# An antibody Fv at the helical face of interleukin-4

## The starting interface

The starting design is an antibody Fv whose heavy and light variable domains sit across a helical face of interleukin-4 from Cercocebus atys. All structures and all effects of mutation described here come from computational prediction, not measurement.

Target sequence: HNCHIALREIIETLNSLTEQKTLCTKLTITDILAASKNTTEKETFCRAATVLRQFYSHHEKDTRCLGASAQQFHRHKQLIRFLKRLDRNLWGLAGLNSCPVKEASQSTLEDFLERLKTIMREKYSKCSS

Starting design: VH: QVQLQESGPGLVKPSETLSLTCTVSGFSISGFYLHWVRQAPGKGLEWLGVIEFDGDTYYNTPFTSRLTISVDTSKNQFSLKLSSVTAADTAVYYCARDEPVYEMHWGQGTLVTVSS VL: EIVLTQSPDFQSVTPKEKVTITCRASQSVSFSLHWYQQKPDQSPKLLIKHASYLDSGIPSRFSGSGSGTDFTLTINSLEAEDAATYYCQQDLNYPETFGQGTKLEIK

Predicted starting complex, target first:
């Protein structure tokens, strides 16, 4: 039951995030999830949370993201809020004190979020079965 | 086993500052969303604001100029200050702790009366 | 601000009947809609989270449904102890908001 509820909220948040198209979502991130092989489910959750946390910690006040218009400002604030929500939910599912990382690759935030959405949908379908 | 308890003066004079503390036992407040909600006598529930796990605060629109929510992790407490109170601020005040994925724990509530 | 409108405001009901309470959001809240029960002089008690999931210890006669803007709380065989005020609440967007409440009384 907790698996089902948590993954549904994560997927709905990712749906909202991937519908938003901003310059900020095209920025490059250090993707410790994409380089992973033979990872446990809990490691997947904690690594995803770590990627999100690194992004919003670096870019919350980034002028490239805040833009010049009120609309751009609002979109960025909403992006950051949803990334924080994802971080919290993923970290809660992981239940780990630390997240060991050995390899990293480069992705845009946009590509990472789409890949994360695919992963979470697969986990959701297996949770229901 | 998580318990929240509101404490503070039950009577506050108009124009003064209402100050409440929520003490949490059985679990740490670090890393959680911490809320204040109130309910005027005979009325519905009204969300006042939140302090997020990273210290950012968000307040309901009518309270943005009067409300401060703060946290003291060393005492496992968080607090509400509402300045310039009137009789309209008479209510039962609740604290609550939110953890993912919507696991809410509420305090018992404390009545604060604003009266001369 | 997302306004939550409940219907009805008040309902007098007979035990064993099916009771339906609706909550309509002024804009989509996806599944971030929760239901609370409150008895006089008590804290709100969570019944349903994320539109349809019963909180721990809640009787199976309670159920919730809906997504987006239209949500329903159902009590499938009312018990006397279910006399209370019911609130819907959304936590998708700040400010978080509650519906105005629905009071159920026993005939």
């Amino acid at each position: 039951h907790n698996c089902h509820i948590a993954l549904r909220e994560i997927i709905e948040t990712l749906n909202s995030l991937t519908e938003q198209k901003t310059l900020c979502t095209k920025l490059t991130i250090t993707d410790i999830l994409a380089a992973s092989k033979n990872t446990t489910e809990k490691e997947t959750f904690c690594r995803a949370a770590t990627v999100l946390r690194q992004f919003y910690s670096h870019h919350e006040k980034d002028t490239r993201c805040l833009g010049a218009s009120a609309q751009q400002f609002h979109r960025h604030k909403q992006l950051i809020r949803f990334l924080k929500r994802l971080d919290r939910n993923l970290w809660g599912l992981a239940g780990l004190n630390s997240c060991p990382v050995k390899e990293a690759s480069q992705s845009t935030l946009e590509d990472f979020l789409e890949r994360l959405k695919t992963i979470m949908r697969e986990k959701y379908s297996k949770c229901s079965s | 086993q998580v318990q929240l308890q509101e404490s503070g003066p039950g009577l506050v004079k108009p124009s003064e500052t209402l100050s409440l503390t929520c003490t949490v036992s059985g679990f740490s407040i670090s890393g959680f969303y911490l809320h204040w909600v109130r309910q005027a006598p005979g009325k519905g529930l009204e969300w006042l604001g939140v302090i997020e796990f990273d210290g950012d605060t968000y307040y309901n629109t009518p309270f943005t100029s009067r409300l401060t929510i703060s946290v003291d992790t060393s005492k496992n407490q968080f607090s509400l200050k509402l300045s310039s109170v009137t009789a309209a601020d008479t209510a039962v005040y609740y604290c609550a702790r939110d953890e993912p994925v919507y696991e809410m724990h509420w305090g018992q509530g404390t009545l604060v009366t604003v009266s001369s | 601000e997302i306004v939550l409108t409940q219907s009805p405001d008040f309902q007098s009901v007979t035990p064993k009947e099916k009771v339906t309470i609706t909550c309509r959001a002024s804009q989509s809240v996806s599944f971030s809609l929760h239901w609370y029960q409150q008895k006089p002089d008590q804290s709100p008690k969570l019944l349903i989270k994320h539109a349809s999931y019963l909180d721990s210890g809640i009787p199976s006669r309670f159920s919730g449904s809906g997504s987006g803007t239209d949500f329903t709380l159902t009590i499938n065989s009312l018990e006397a102890e279910d006399a209370a005020t019911y609130y819907c609440q959304q936590d998708l967007n700040y400010p978080e908001t509650f519906g105005q409440g629905t009071k159920l009384e026993i005939k």

Binder residues carry the prefix H: (heavy chain) or L: (light chain), so unprefixed residues, such as histidine H4 and leucine L93, belong to the target. Numbering runs sequentially along each chain and follows no antibody scheme.

The Fv spans two stretches of the target. On the basic stretch from R81 to N89, H:Y33, H:F53 and H:P100 surround R88, while H:D54 and H:D56 form salt bridges with K84 and CDR-L3 meets R81, F82 and R85. Near the N-terminus, L:F31, L:H50, L:Y53 and H:V101 cover the surface from H4 to E12. Each round mutates the current lead, meaning the best design so far.

## The flank of R88 and the N-terminal helix

In round 1, H:G31->N likely makes the Fv neither a tighter nor a looser binder than the starting design. The CDR-H1 glycine has no stable partner, and the asparagine only grazes R88. Small adjustments elsewhere bring no net benefit, and the mutation is not kept.

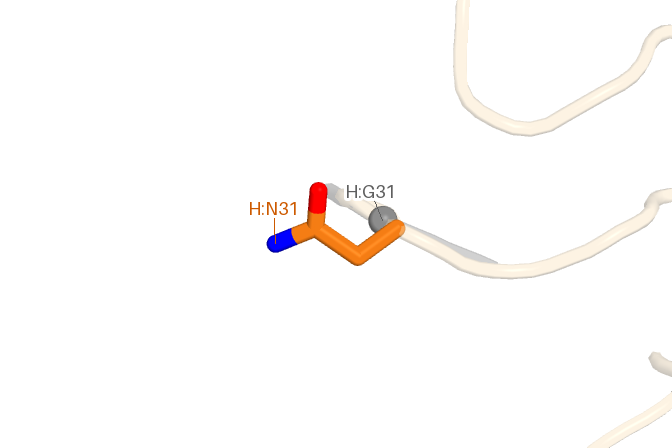
H:G31->N is shown with the old residue in gray and the new in orange; target residues, blue in close-ups, are too distant to appear here. These views use one predicted model apiece and draw its polar contacts as dashes; a bond that most other predictions lack is treated as absent in the text.

In round 2, the predicted binding of the H:V101->N/L:S52->D variant parallels that of the current lead. The aspartate in CDR-L2 turns a glancing contact with R8 into a salt bridge, although L:Y53 stops resting against that arginine. In CDR-H3, the valine's packing against A6 and E9 gives way to faint contacts from the asparagine. Gains and losses may cancel, and the starting design remains the lead.

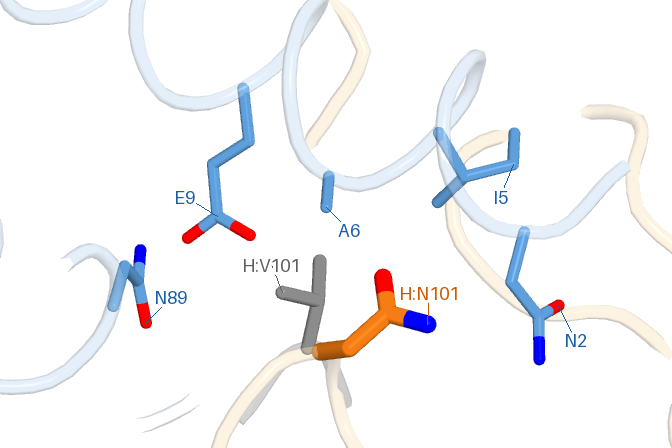
H:V101->N is shown with target residues N2, I5, A6, E9 and N89.

With L:F31->W/L:Y53->M in round 3, the complex is expected to form less readily. The tryptophan keeps the phenylalanine's contact with R8 but not with E12. The methionine retains I5 while giving up the tyrosine's hydrogen bond to H4 and its packing against R8. Neighbouring serines pick up E12, apparently without compensating. Neither mutation can be blamed individually, and both are discarded.

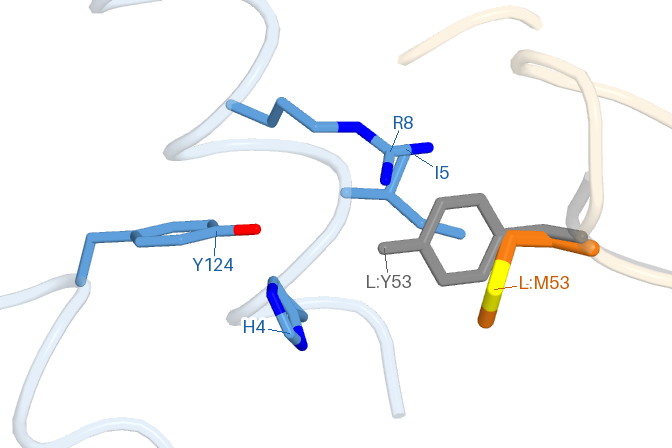
L:Y53->M is shown with target residues H4, I5, R8 and Y124.

## The heavy-chain loops around R88 and N89

In round 4, the H:P100->Q variant looks, as modelled, like neither a better nor a worse binder than the current lead. The CDR-H3 proline lies against R88 and N89, whereas the longer glutamine hydrogen-bonds to the N89 backbone and reaches G92. H:V101 meanwhile slips off E9. This seems an even exchange, and the proline stays.

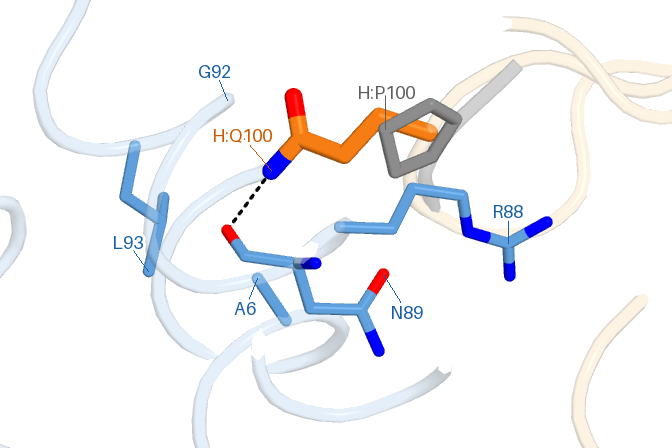
H:P100->Q is shown with target residues A6, R88, N89, G92 and L93.

In round 5, H:Y33->W/L:F31->T is predicted to leave binding neither tighter nor looser. The tryptophan extends the tyrosine's footprint from R88 to K84 and R85, and the threonine replaces aromatic packing against R8 and E12 with a hydrogen bond to E12. The Fv shifts, gaining CDR-H3 contacts with R85 and E9 while shedding light-chain contacts with I5, R8 and R85. The pair is not carried forward.

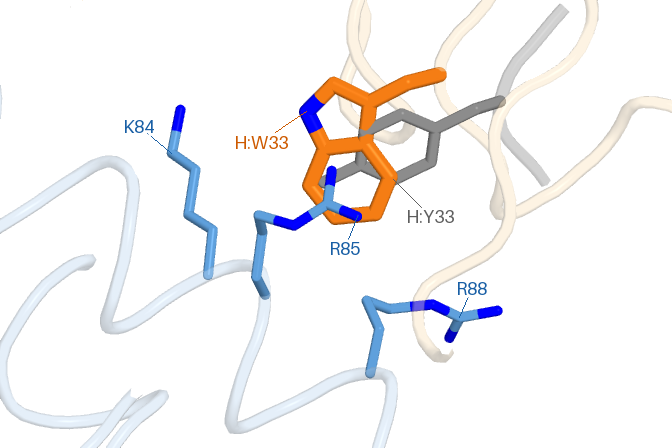
H:Y33->W is shown with target residues K84, R85 and R88.

In round 6, the H:F32->Q/H:P100->W variant outperforms the current lead in computed binding. The tryptophan preserves the proline's contacts with R88 and N89 and adds A6, G92 and L93, so that a single side chain bridges both helices. Its broad, flat ring plausibly suits the surface left open by the small A6 and G92. Backbone hydrogen bonds also appear from H:D98 to R88 and from H:V101 to N89, though H:V101 loses E9.

Position H:32 has no consistent target contact before or after. That points toward the tryptophan, but an indirect contribution from the glutamine cannot be excluded. Both mutations enter the lead.

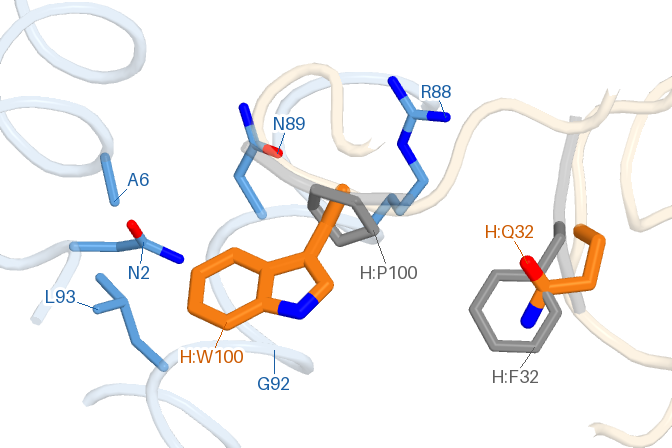
H:F32->Q/H:P100->W is shown with target residues N2, A6, R88, N89, G92 and L93.

## The arginines R85, R88 and R8

If the lead undergoes L:S30->Y/L:S32->E, as in round 7, its complex is predicted to form less readily. The CDR-L1 serines only brush E12 and R85, respectively. The tyrosine hydrogen-bonds to Q20, R75 and Q78, the glutamate pairs with R85, and both lie against F82. However, L:F31 loses R8 and L:H50 loses I5. The larger side chains may make their new contacts at the cost of a more useful fit on the N-terminal helix. The serines are retained.

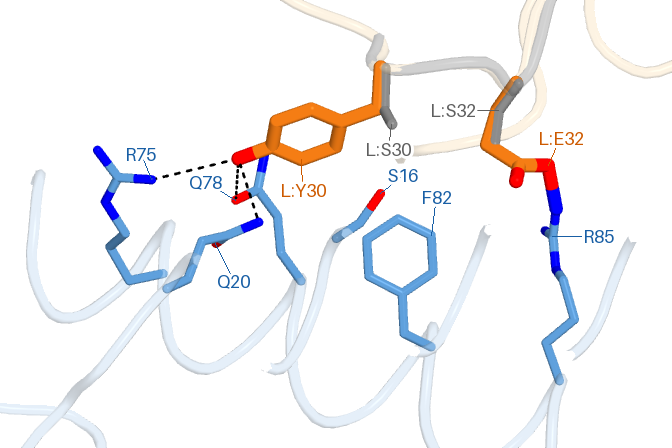
L:S30->Y/L:S32->E is shown with target residues S16, Q20, R75, Q78, F82 and R85, with the old binder laid onto the new pose.

In round 8, the H:Y33->D/H:D98->T variant looks like a slightly better binder in the prediction. Together the mutations relocate a salt bridge. H:D33 pairs with R88 where the tyrosine merely packed, while H:T98 gives up the aspartate's charge pairing with R88 but keeps the backbone hydrogen bond. L:S30 also gains a hydrogen bond to E12. The carboxylate may be better placed at H:33, although neither change is tested alone. Both are adopted.

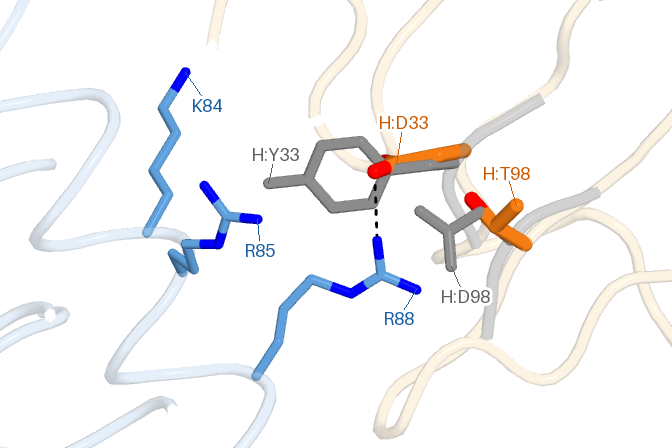
H:Y33->D/H:D98->T is shown with target residues K84, R85 and R88.

In round 9, L:S52->D alone is expected to make the binder slightly tighter. The serine scarcely reaches R8, whereas the aspartate forms a salt bridge with it, and no other contacts change. Charge complementarity is the probable explanation. In round 2, the accompanying mutation or the different background may have hidden this small benefit. The aspartate joins the lead.

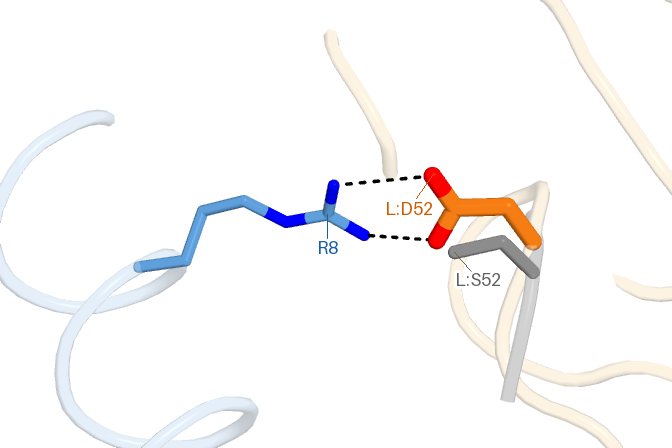
L:S52->D is shown with target residue R8.

## CDR-H3 and the surrounding loops

In round 10, the H:W100->L/H:V101->I variant underperforms the current lead in predicted binding. The leucine holds N89 and G92 but lacks the tryptophan's contacts with A6 and L93. The isoleucine covers N2, I5 and A6 just as the valine does in this lead, and elsewhere H:F53 leaves K84. The shorter reach at H:100 is the likelier cause, though the pair does not isolate it. The lead is unchanged.

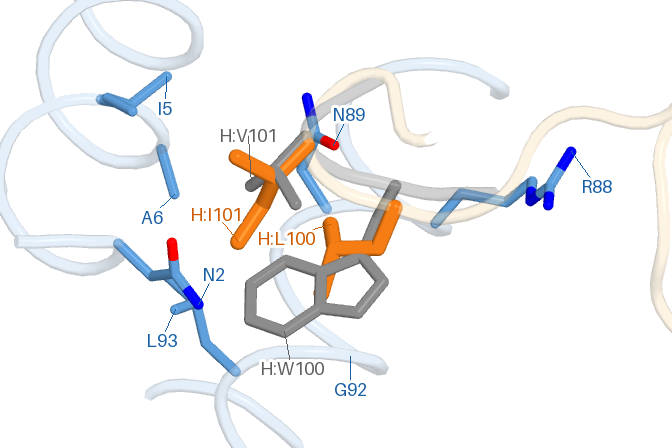
H:W100->L/H:V101->I is shown with target residues N2, I5, A6, R88, N89, G92 and L93.

With H:V101->N/L:N93->L in round 11, the modelled complex forms slightly more readily. H:N101 trades the valine's packing near the target's N-terminus for a backbone hydrogen bond with N89, and H:W100 gains contact with H4 and R88. In CDR-L3, the leucine settles against Q78, where the asparagine only skimmed Q78 and R81. L:Y53 loses its contact with R8. Because H:V101->N also belongs to the neutral pair of round 2, the gain may come from the leucine, the new tryptophan neighbour at H:100, or both. The two mutations are carried forward.

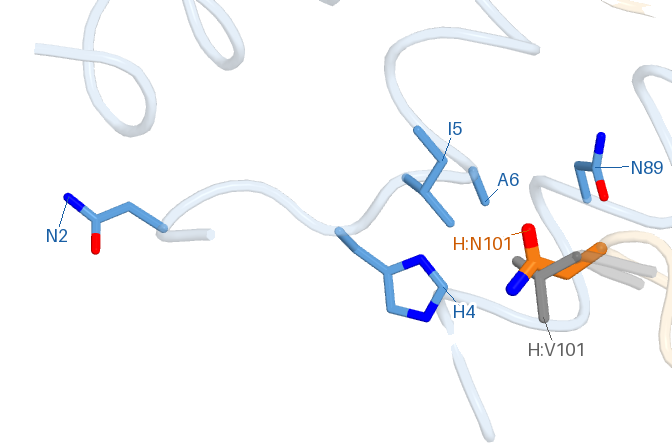
H:V101->N is shown with target residues N2, H4, I5, A6 and N89.

In round 12, the H:G31->W variant looks like a far worse binder than the current lead, as computed. By now the glycine makes a backbone hydrogen bond to R88, which the tryptophan replaces with packing against R88 and W91. CDR-H3 also changes its grip: H:W100 loses H4, A6 and N89, while H:Y102 meets I5, A6 and E9. Since asparagine is tolerated at H:31 in the starting design, the trouble may be a very bulky ring unsettling the arrangement around H:W100. The glycine stays.

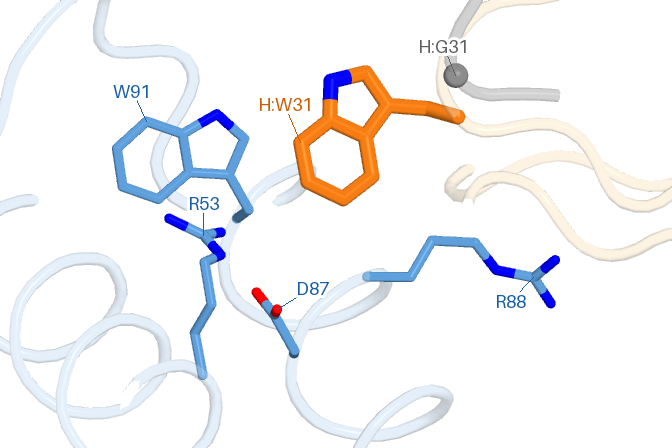
H:G31->W is shown with target residues R53, D87, R88 and W91.

In round 13, H:W100->G/L:F31->S is predicted to make the binder far looser. Of the tryptophan's footprint across H4, A6, R88, N89, G92 and L93, only a marginal contact with N89 remains. The serine hydrogen-bonds to E12 in place of the phenylalanine's packing against R8 and E12. H:G31 also loses its bond to R88, and H:F53 comes away from K84. Neither mutation is kept.

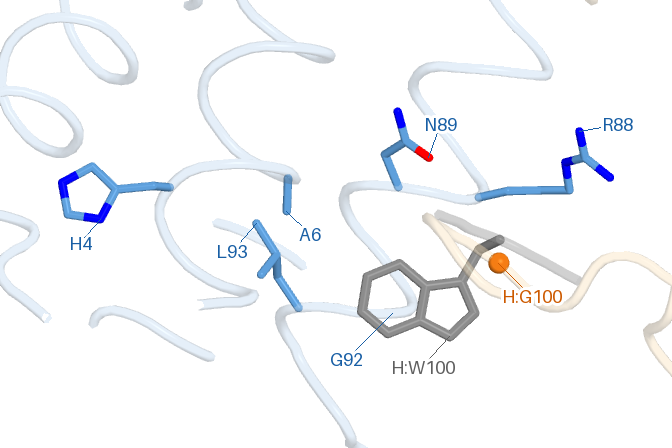
H:W100->G, from the double mutant, is shown with target residues H4, A6, R88, N89, G92 and L93.

In round 14, the variant with H:W100->G alone falls far short of the current lead in predicted binding. The glycine makes only fleeting contact with R88 and N89. H:N101 turns toward E9 and R85 and loses its backbone bond with N89, while L:S30 and L:S32 lose their hydrogen bonds to E12 and R85. Replacing the tryptophan with glycine is thus sufficient for a large loss, probably because it removes the bridge between the helices and makes the loop more flexible. The lead keeps its tryptophan.

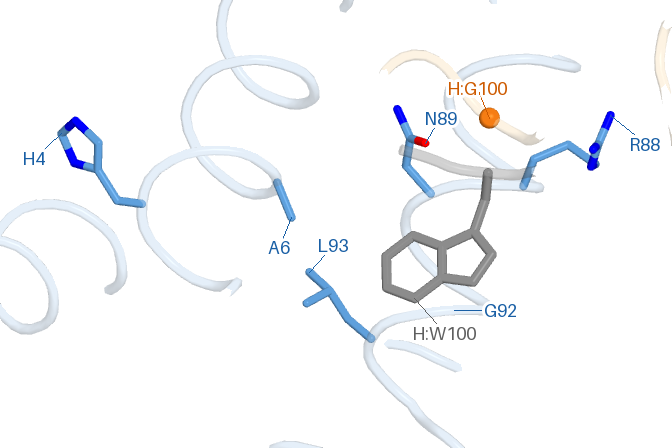
The single mutation H:W100->G is shown with target residues H4, A6, R88, N89, G92 and L93.

## The complete interface

The best design is the lead from round 11, which is predicted to bind far better than the starting Fv and has a confidently modelled interface. It carries H:F32->Q/H:Y33->D/H:D98->T/H:P100->W/H:V101->N/L:S52->D/L:N93->L.

Final design: VH: QVQLQESGPGLVKPSETLSLTCTVSGFSISGQDLHWVRQAPGKGLEWLGVIEFDGDTYYNTPFTSRLTISVDTSKNQFSLKLSSVTAADTAVYYCARTEWNYEMHWGQGTLVTVSS VL: EIVLTQSPDFQSVTPKEKVTITCRASQSVSFSLHWYQQKPDQSPKLLIKHADYLDSGIPSRFSGSGSGTDFTLTINSLEAEDAATYYCQQDLLYPETFGQGTKLEIK

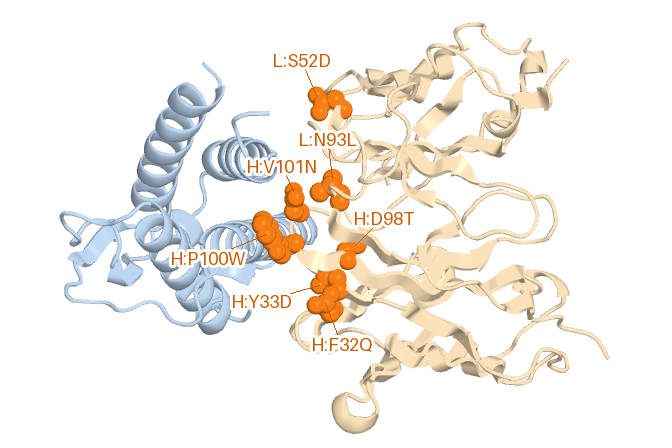
The final complex is shown with the target in pale blue, the binder in pale orange and the side chains that differ from the start as orange spheres.

Above all, the predictions favor a large aromatic side chain at H:100, reaching from target A6 across to N89, G92 and L93. Around it, they favor acidic partners for the target's basic residues: H:D33 and H:E99 for R88, H:E52, H:D54 and H:D56 for K84, and L:D52 for R8. The charge adjustments that help bring only slight gains, and the K84 cluster is never varied. The preferred light chain keeps aromatic residues at L:31 and L:53 against the N-terminal helix, while CDR-L3 covers Q78 to R85. Leucine at L:93 and asparagine at H:101 are modestly favored as a pair.

The predictions argue against shrinking H:W100, placing a bulky ring at H:31, or enlarging L:S30 and L:S32 together. On this face of interleukin-4, new contacts appear worthwhile chiefly when they leave the binder well seated on both helices.